Designing a minibinder against a phosphoribosyltransferase domain-containing protein

How can a small helical protein cover a surface where aromatic and aliphatic side chains lie among charged ones? Burying nonpolar groups is generally favorable, while taking water from polar groups has a cost. This site, on a phosphoribosyltransferase domain-containing protein from the Terrabacteria group, poses that problem.

Target sequence: MSRIDPRIVADLKRENLLIDGHWSFLHGGHSAGLVDRDHLLSDPVAASHMAYALAKAFFVDHIETVATPSIWGAGLALLVGGFLDPKAKIAYATPSGLGPTLAAQIEDLVRGKRLLLVDNIIRSGETMTGFNELVEGLGGEVIGIATLWNLAEPEIAGHPVFGLLNTDYEVYRDGTCPMCLAGSTAEMAPY

Starting binder: NRRRRRRRRQERRLREEIAFAQEEIREVKERMAEDNSEENRLELEMLQRELEMYQAMLEALLARR

Structure prediction before any mutation:
């Protein structure tokens, strides 16, 4: 089962959490779907189902910590970690006057640990690239990077990105969008 | 009327998720009868956590009547 269950996609559409159309994203790329990540992640049933699907890709990798670059990703990270292993921890970066950092008190959740890096949606990939450098610099072993949807390059910092929705919703770039080629006009996505 | 419709939809969603998880658990247990690998045991444990979570959510929904 390397893809999201089609019944789940149908449910997301019925709930208007996944909206069919022709969408243009702020950092480039077009797709036939748009996810309402805020309402999806505010719905415990939907969020749990998505987190379970992400955990399925990594359950044999013995992940010790699920890490995320901001508090915005902590809810998803908690759900994923809880499905992976009752002993798994989560770690998220916090804002500071010098930018996001991991608090010194929790660096031990990363140091010497097998990490899964998670974010809700990866847009440009810049944030995740910087976060990977931070956690690897602290001695963490990044096993993989996972997200609900990857709108950036397929690899970040040498790690393939697992994008849950990417198997069903391709992100088209550089004149390859079949909807554009068919003459459809894209609507601007809010991200 | 709207509250009743919303409650019925929430309950149906949870019952569908429970039924799906139960079916997957049966399938994994059938595979484990032939192959008791660590991978199959980990998958079963993860499915059981998923089922317990949805059952707890359903129980909470029904208790708030």

All structures and binding effects here are computed, and none is measured in a laboratory. Target residues are always labelled as such; the others belong to the binder. Each design is compared with the template, meaning the best design so far.

1. Problem: After A21V in helix 1, does predicted binding go down? Solution: Yes, it goes down. A21 has no stable target contact, and the valine design cannot be placed reliably on the target, so contacts do not explain the loss. The starting binder remains the template.

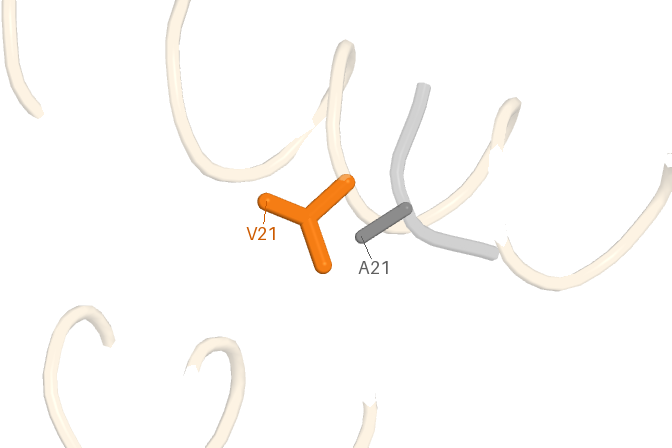
A21V, with no target residue near enough to draw; close-ups show old side chains in gray, new ones in orange and target residues in blue. Throughout, dashed lines are the polar contacts of just the one model drawn; the description keeps to bonds found in a majority of the models.

2. Problem: Would E38H in helix 2 tighten or loosen the modelled grip? Solution: Loosen it. E38 only grazes target H62. With histidine, the binder's placement is uncertain, leaving the cause open. The substitution is dropped.

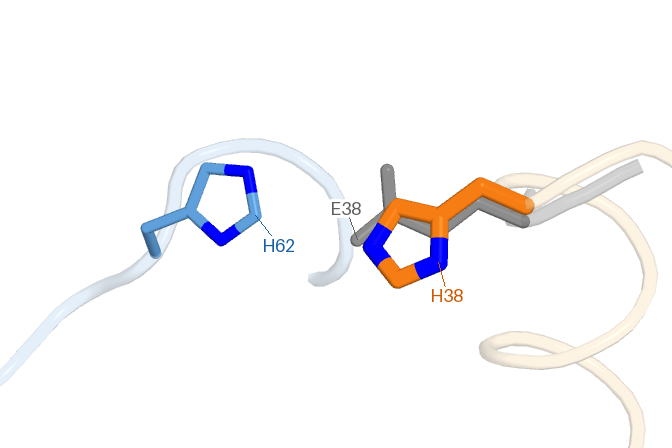
E38H beside target H62.

3. Problem: Is L47H in helix 2 neutral for binding? Solution: No, it is predicted to be beneficial. Leucine just brushes target Y52, whereas histidine hydrogen-bonds to it, plausibly satisfying the tyrosine's hydroxyl. Elsewhere, R13 gains a salt bridge to target E15, and Y54 loses its hydrogen bond to target H49. L47H enters the template.

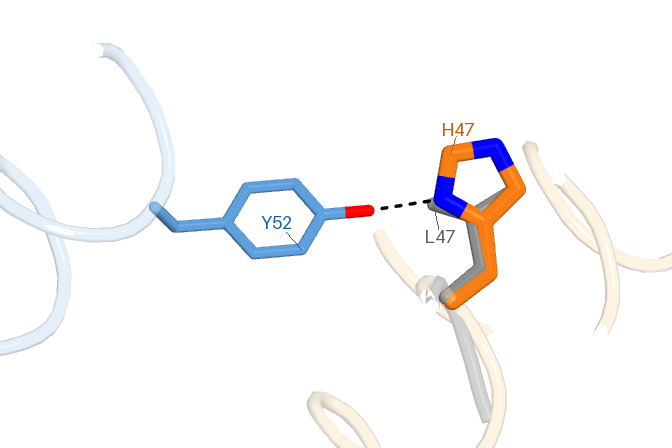
L47H beside target Y52.

4. Problem: Is M46L in helix 2 likely to reinforce the interaction? Solution: No, the prediction leaves it about as it is. Methionine lies against target Y52, A55, K56, F59 and F83, and leucine keeps all but target A55. Either hydrophobic side chain seems to suit this patch. The template keeps M46.

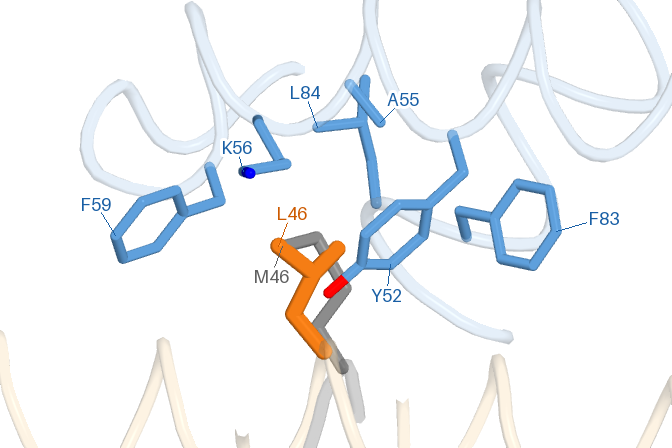
M46L among target Y52, A55, K56, F59, F83 and L84.

5. Problem: Which is predicted to bind more tightly, the E50V design or the template? Solution: The E50V design, by a wide margin. Both side chains reach from helix 2 to target Y52 and F83, though valine gives up glutamate's hydrogen bond to the tyrosine. Avoiding a buried charge beside these rings probably outweighs that loss. E50V is carried forward.

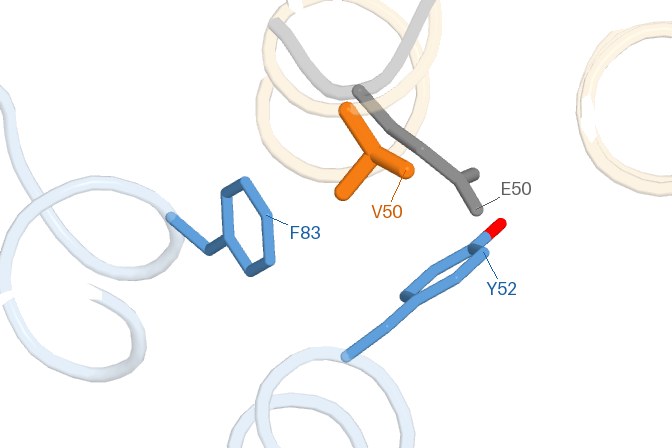
E50V with target Y52 and F83.

6. Problem: Does predicted binding fall after E17L in helix 1? Solution: No, it rises instead. Leucine still rests on target H49, without glutamate's hydrogen bond, and removes a negative charge near target D11. Relief of that repulsion is a likely reason. Hydrogen bonds also appear from Q10 to target D43 and from Y54 to the backbone of target S48. E17L joins the template.

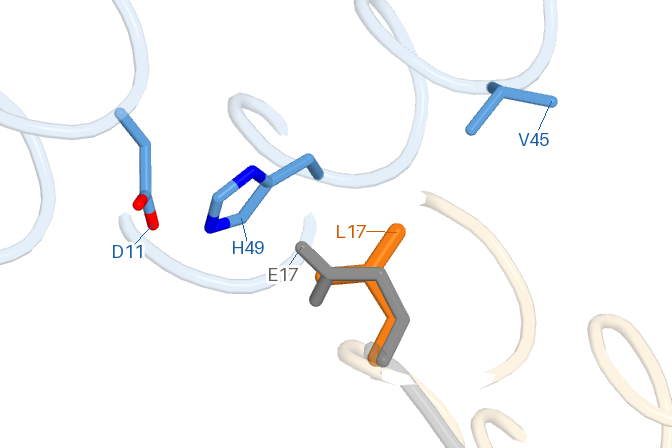
E17L with target D11, V45 and H49.

7. Problem: Would R6K in helix 1 tighten or loosen the predicted grip? Solution: Neither, likely. The substitution preserves the charge, and neither side chain keeps a lasting contact with the target. The template is unchanged.

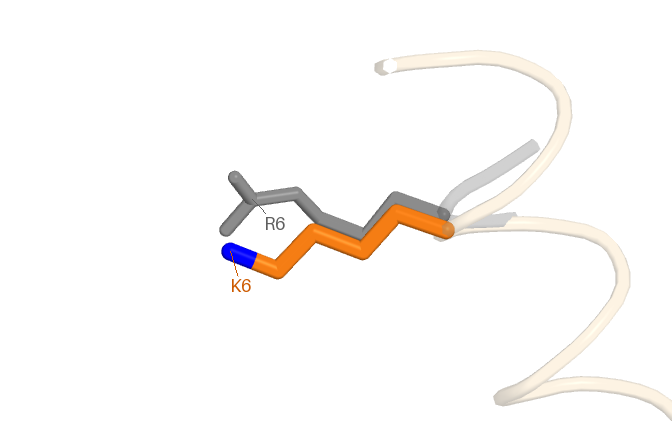
R6K, with no target residue close enough to show.

8. Problem: Is F20V+E38S+M57E a neutral change? Solution: No, it is predicted to be highly detrimental. F20 leans on target R7 and Y52, while the smaller valine only skims target Y52 and K56. S38 loses a faint contact with target H62, and E57 loses methionine's packing against target P44. Reduced nonpolar contact may be responsible, but no substitution can be blamed individually. All are discarded.

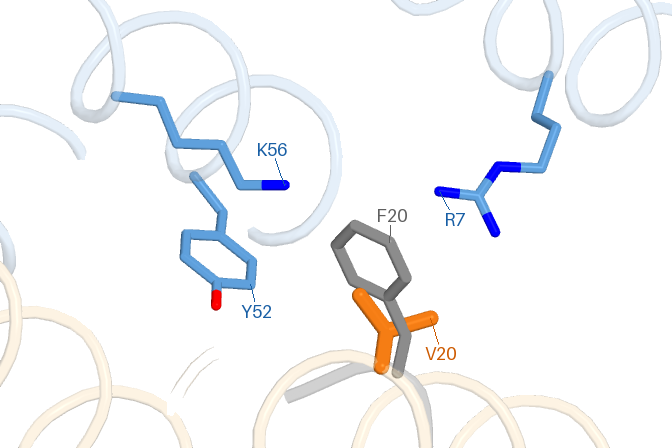
F20V with target R7, Y52 and K56.

9. Problem: Is the interaction likely to be reinforced by F20D+A21V+M46L? Solution: Yes, it is predicted to be reinforced. D20 replaces aromatic packing with a salt bridge to target R7. V21 settles onto target Y52, and L46 adds that ring to methionine's contacts, although Y54 loses its hydrogen bonds to the target backbone. On earlier templates, A21V alone is harmful and M46L alone neutral, so context may matter; F20D is never tested alone. The whole set enters the template.

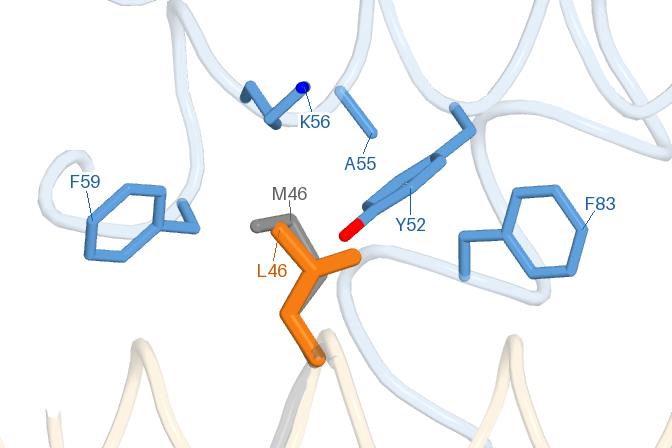
M46L among target Y52, A55, K56, F59 and F83.

10. Problem: Compare the R9H design with the template: which is modelled to bind more tightly? Solution: Neither; they look equivalent. In helix 1, histidine turns arginine's glancing contact with target E15 into a hydrogen bond. Competition from water may leave that bond worth little. R9 stays.

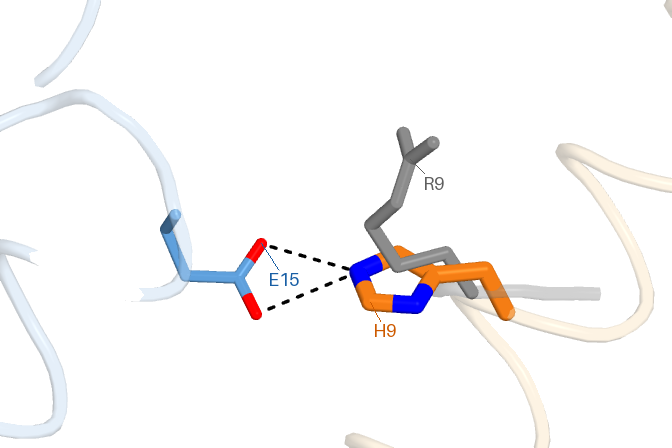
R9H beside target E15.

11. Problem: After Q10R in helix 1, does computed binding decline? Solution: No, it stays about level. Glutamine's hydrogen bond to target D43 disappears, and arginine finds no regular partner, which suggests that the bond is dispensable. The template retains Q10.

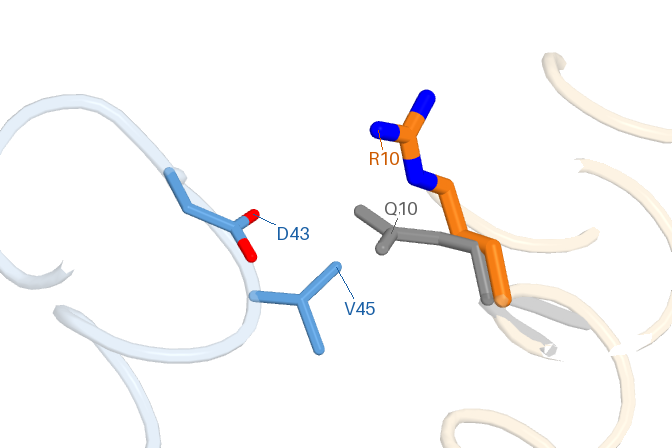
Q10R with target D43 and V45.

12. Problem: Would L17H+H47I+R49M tighten or loosen the predicted grip? Solution: Loosen it greatly. In the template, L17 rests on target H49, H47 hydrogen-bonds to target Y52, and R49 in helix 2 hydrogen-bonds to the backbone of target F83 and L84. Isoleucine and methionine side chains cannot replace those bonds, which may matter. However, the design has no dependable bound structure, and the effects cannot be separated. The template stands.

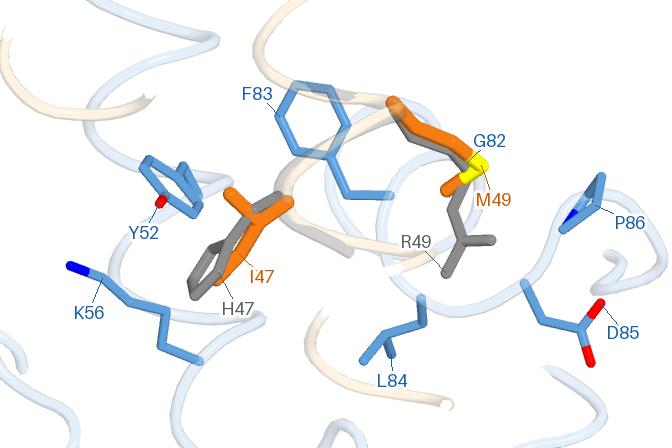
R49M+H47I laid onto the template's pose, near target Y52, K56 and G82 through P86.

13. Problem: Is D20F+L46M+V50E neutral as far as binding goes? Solution: No, the predicted loss is large. F20 trades the salt bridge to target R7 for packing, M46 keeps leucine's partners, and E50 returns a charge beside target Y52 and F83, hydrogen-bonding to the tyrosine. Design 5 makes V50E a suspect, though this combination does not isolate it. None is kept.

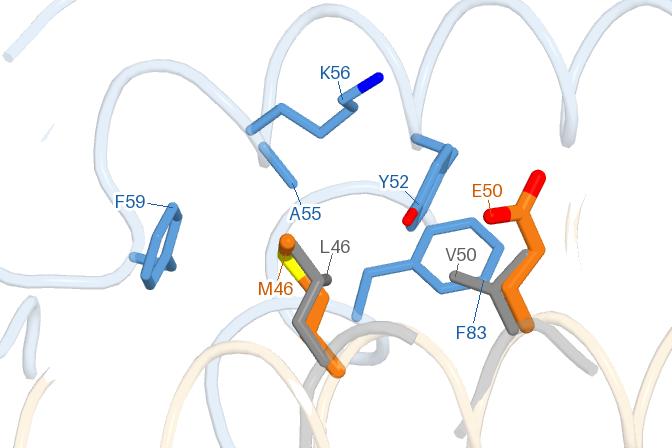
L46M+V50E with target Y52, A55, K56, F59 and F83.

14. Problem: Is V50A likely to reinforce the interaction? Solution: No, it is expected to leave it much as it is. Alanine, like valine, contacts target Y52 and F83, so a small nonpolar group appears sufficient. V50 remains in the template.

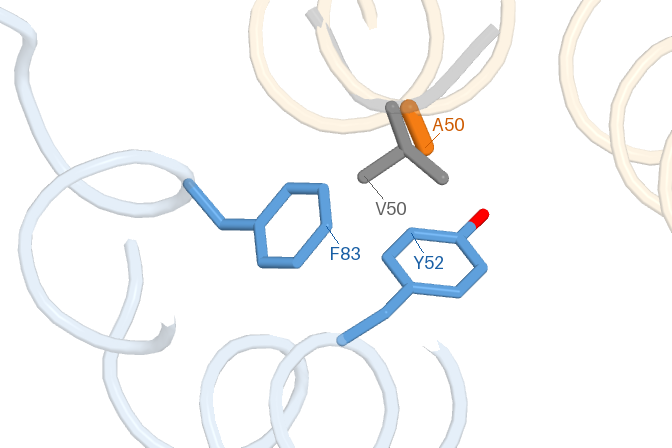
V50A with target Y52 and F83.

15. Problem: Which has the tighter predicted binding, the V50W design or the template? Solution: The template, by far. Tryptophan keeps valine's contacts with target Y52 and F83 and adds target H49, but its bulk may strain the fit. M53 loses contact with target L79, yet that also happens with V50A and so cannot alone explain the drop. V50W is discarded.

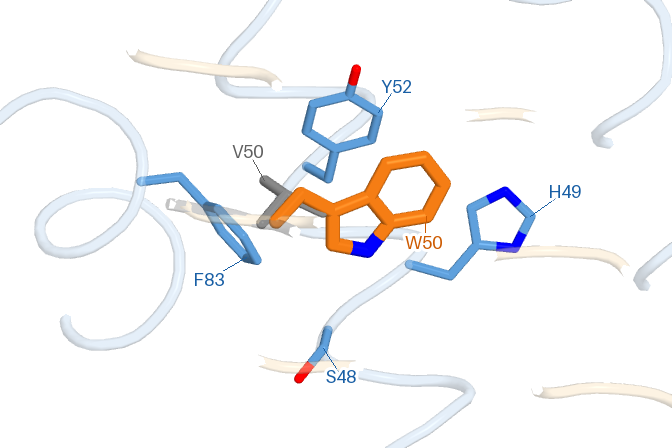
V50W among target S48, H49, Y52 and F83.

16. Problem: Does predicted binding weaken after R13Y in helix 1? Solution: No, it holds roughly level. Tyrosine keeps arginine's contacts with target E15, V45 and A46, adding packing and a hydrogen bond with target H49. Lost contacts of L42 with target F59 and of R49 with target F83 may offset this. R13 stays.

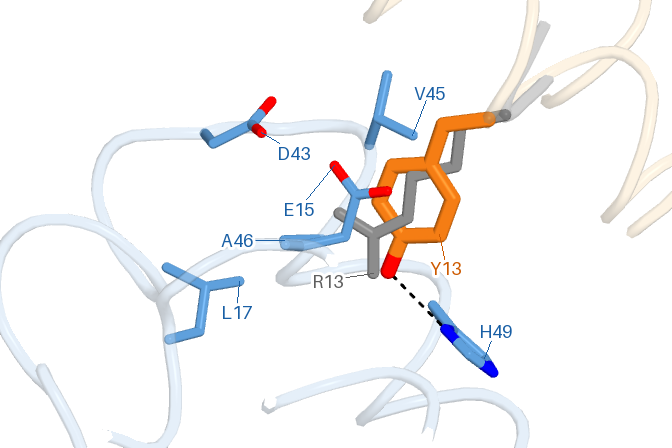
R13Y with target E15, L17, D43, V45, A46 and H49.

17. Problem: Would H47L tighten or loosen the modelled grip? Solution: Loosen it sharply. Leucine still lies against target Y52 but cannot hydrogen-bond to it, and L46 loses contact with target F83. A new hydrogen bond from E24 to target Y52 apparently does not compensate. Together with design 3, this suggests that histidine's polar ring matters. H47 is retained.

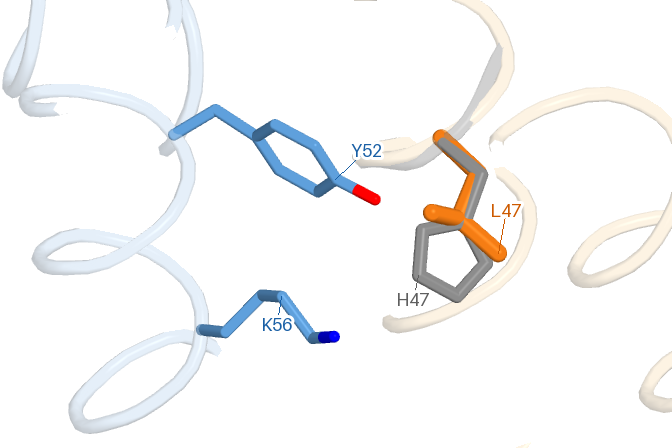
H47L with target Y52 and K56.

The best overall is design 9, which carries E17L+F20D+A21V+M46L+L47H+E50V. It is predicted to bind far better than the start, with a confidently modelled interface.

Final binder: NRRRRRRRRQERRLRELIADVQEEIREVKERMAEDNSEENRLELELHQRVLEMYQAMLEALLARR

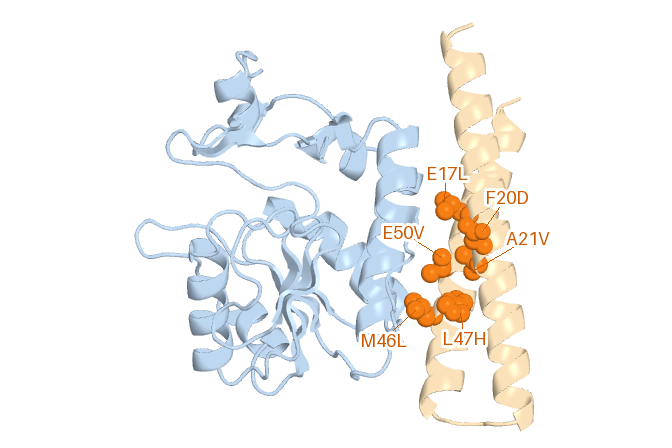
The final complex, with the target in pale blue, the binder in pale orange and side chains that differ from the start as orange spheres.

What does this target want? The predictions favor a helix 2 that covers target Y52, F59 and F83, with leucine or methionine at position 46, a hydrogen-bonding histidine at 47, and a small nonpolar valine or alanine at 50. R49 bonds to the target backbone while M53 and M57 extend the packing, though their separate contributions are untested.

On helix 1, the predictions favor leucine over glutamate at 17, against target H49 and near target D11. They also favor D20 facing target R7 and V21 against target Y52, as a set with L46. The substitutions tried at 6, 9, 10 and 13 make little difference. The predictions argue most strongly against glutamate or tryptophan at 50, leucine at 47, and combinations that strip several established contacts at once; E38H, and A21V on its own, are also disfavored in the starting binder.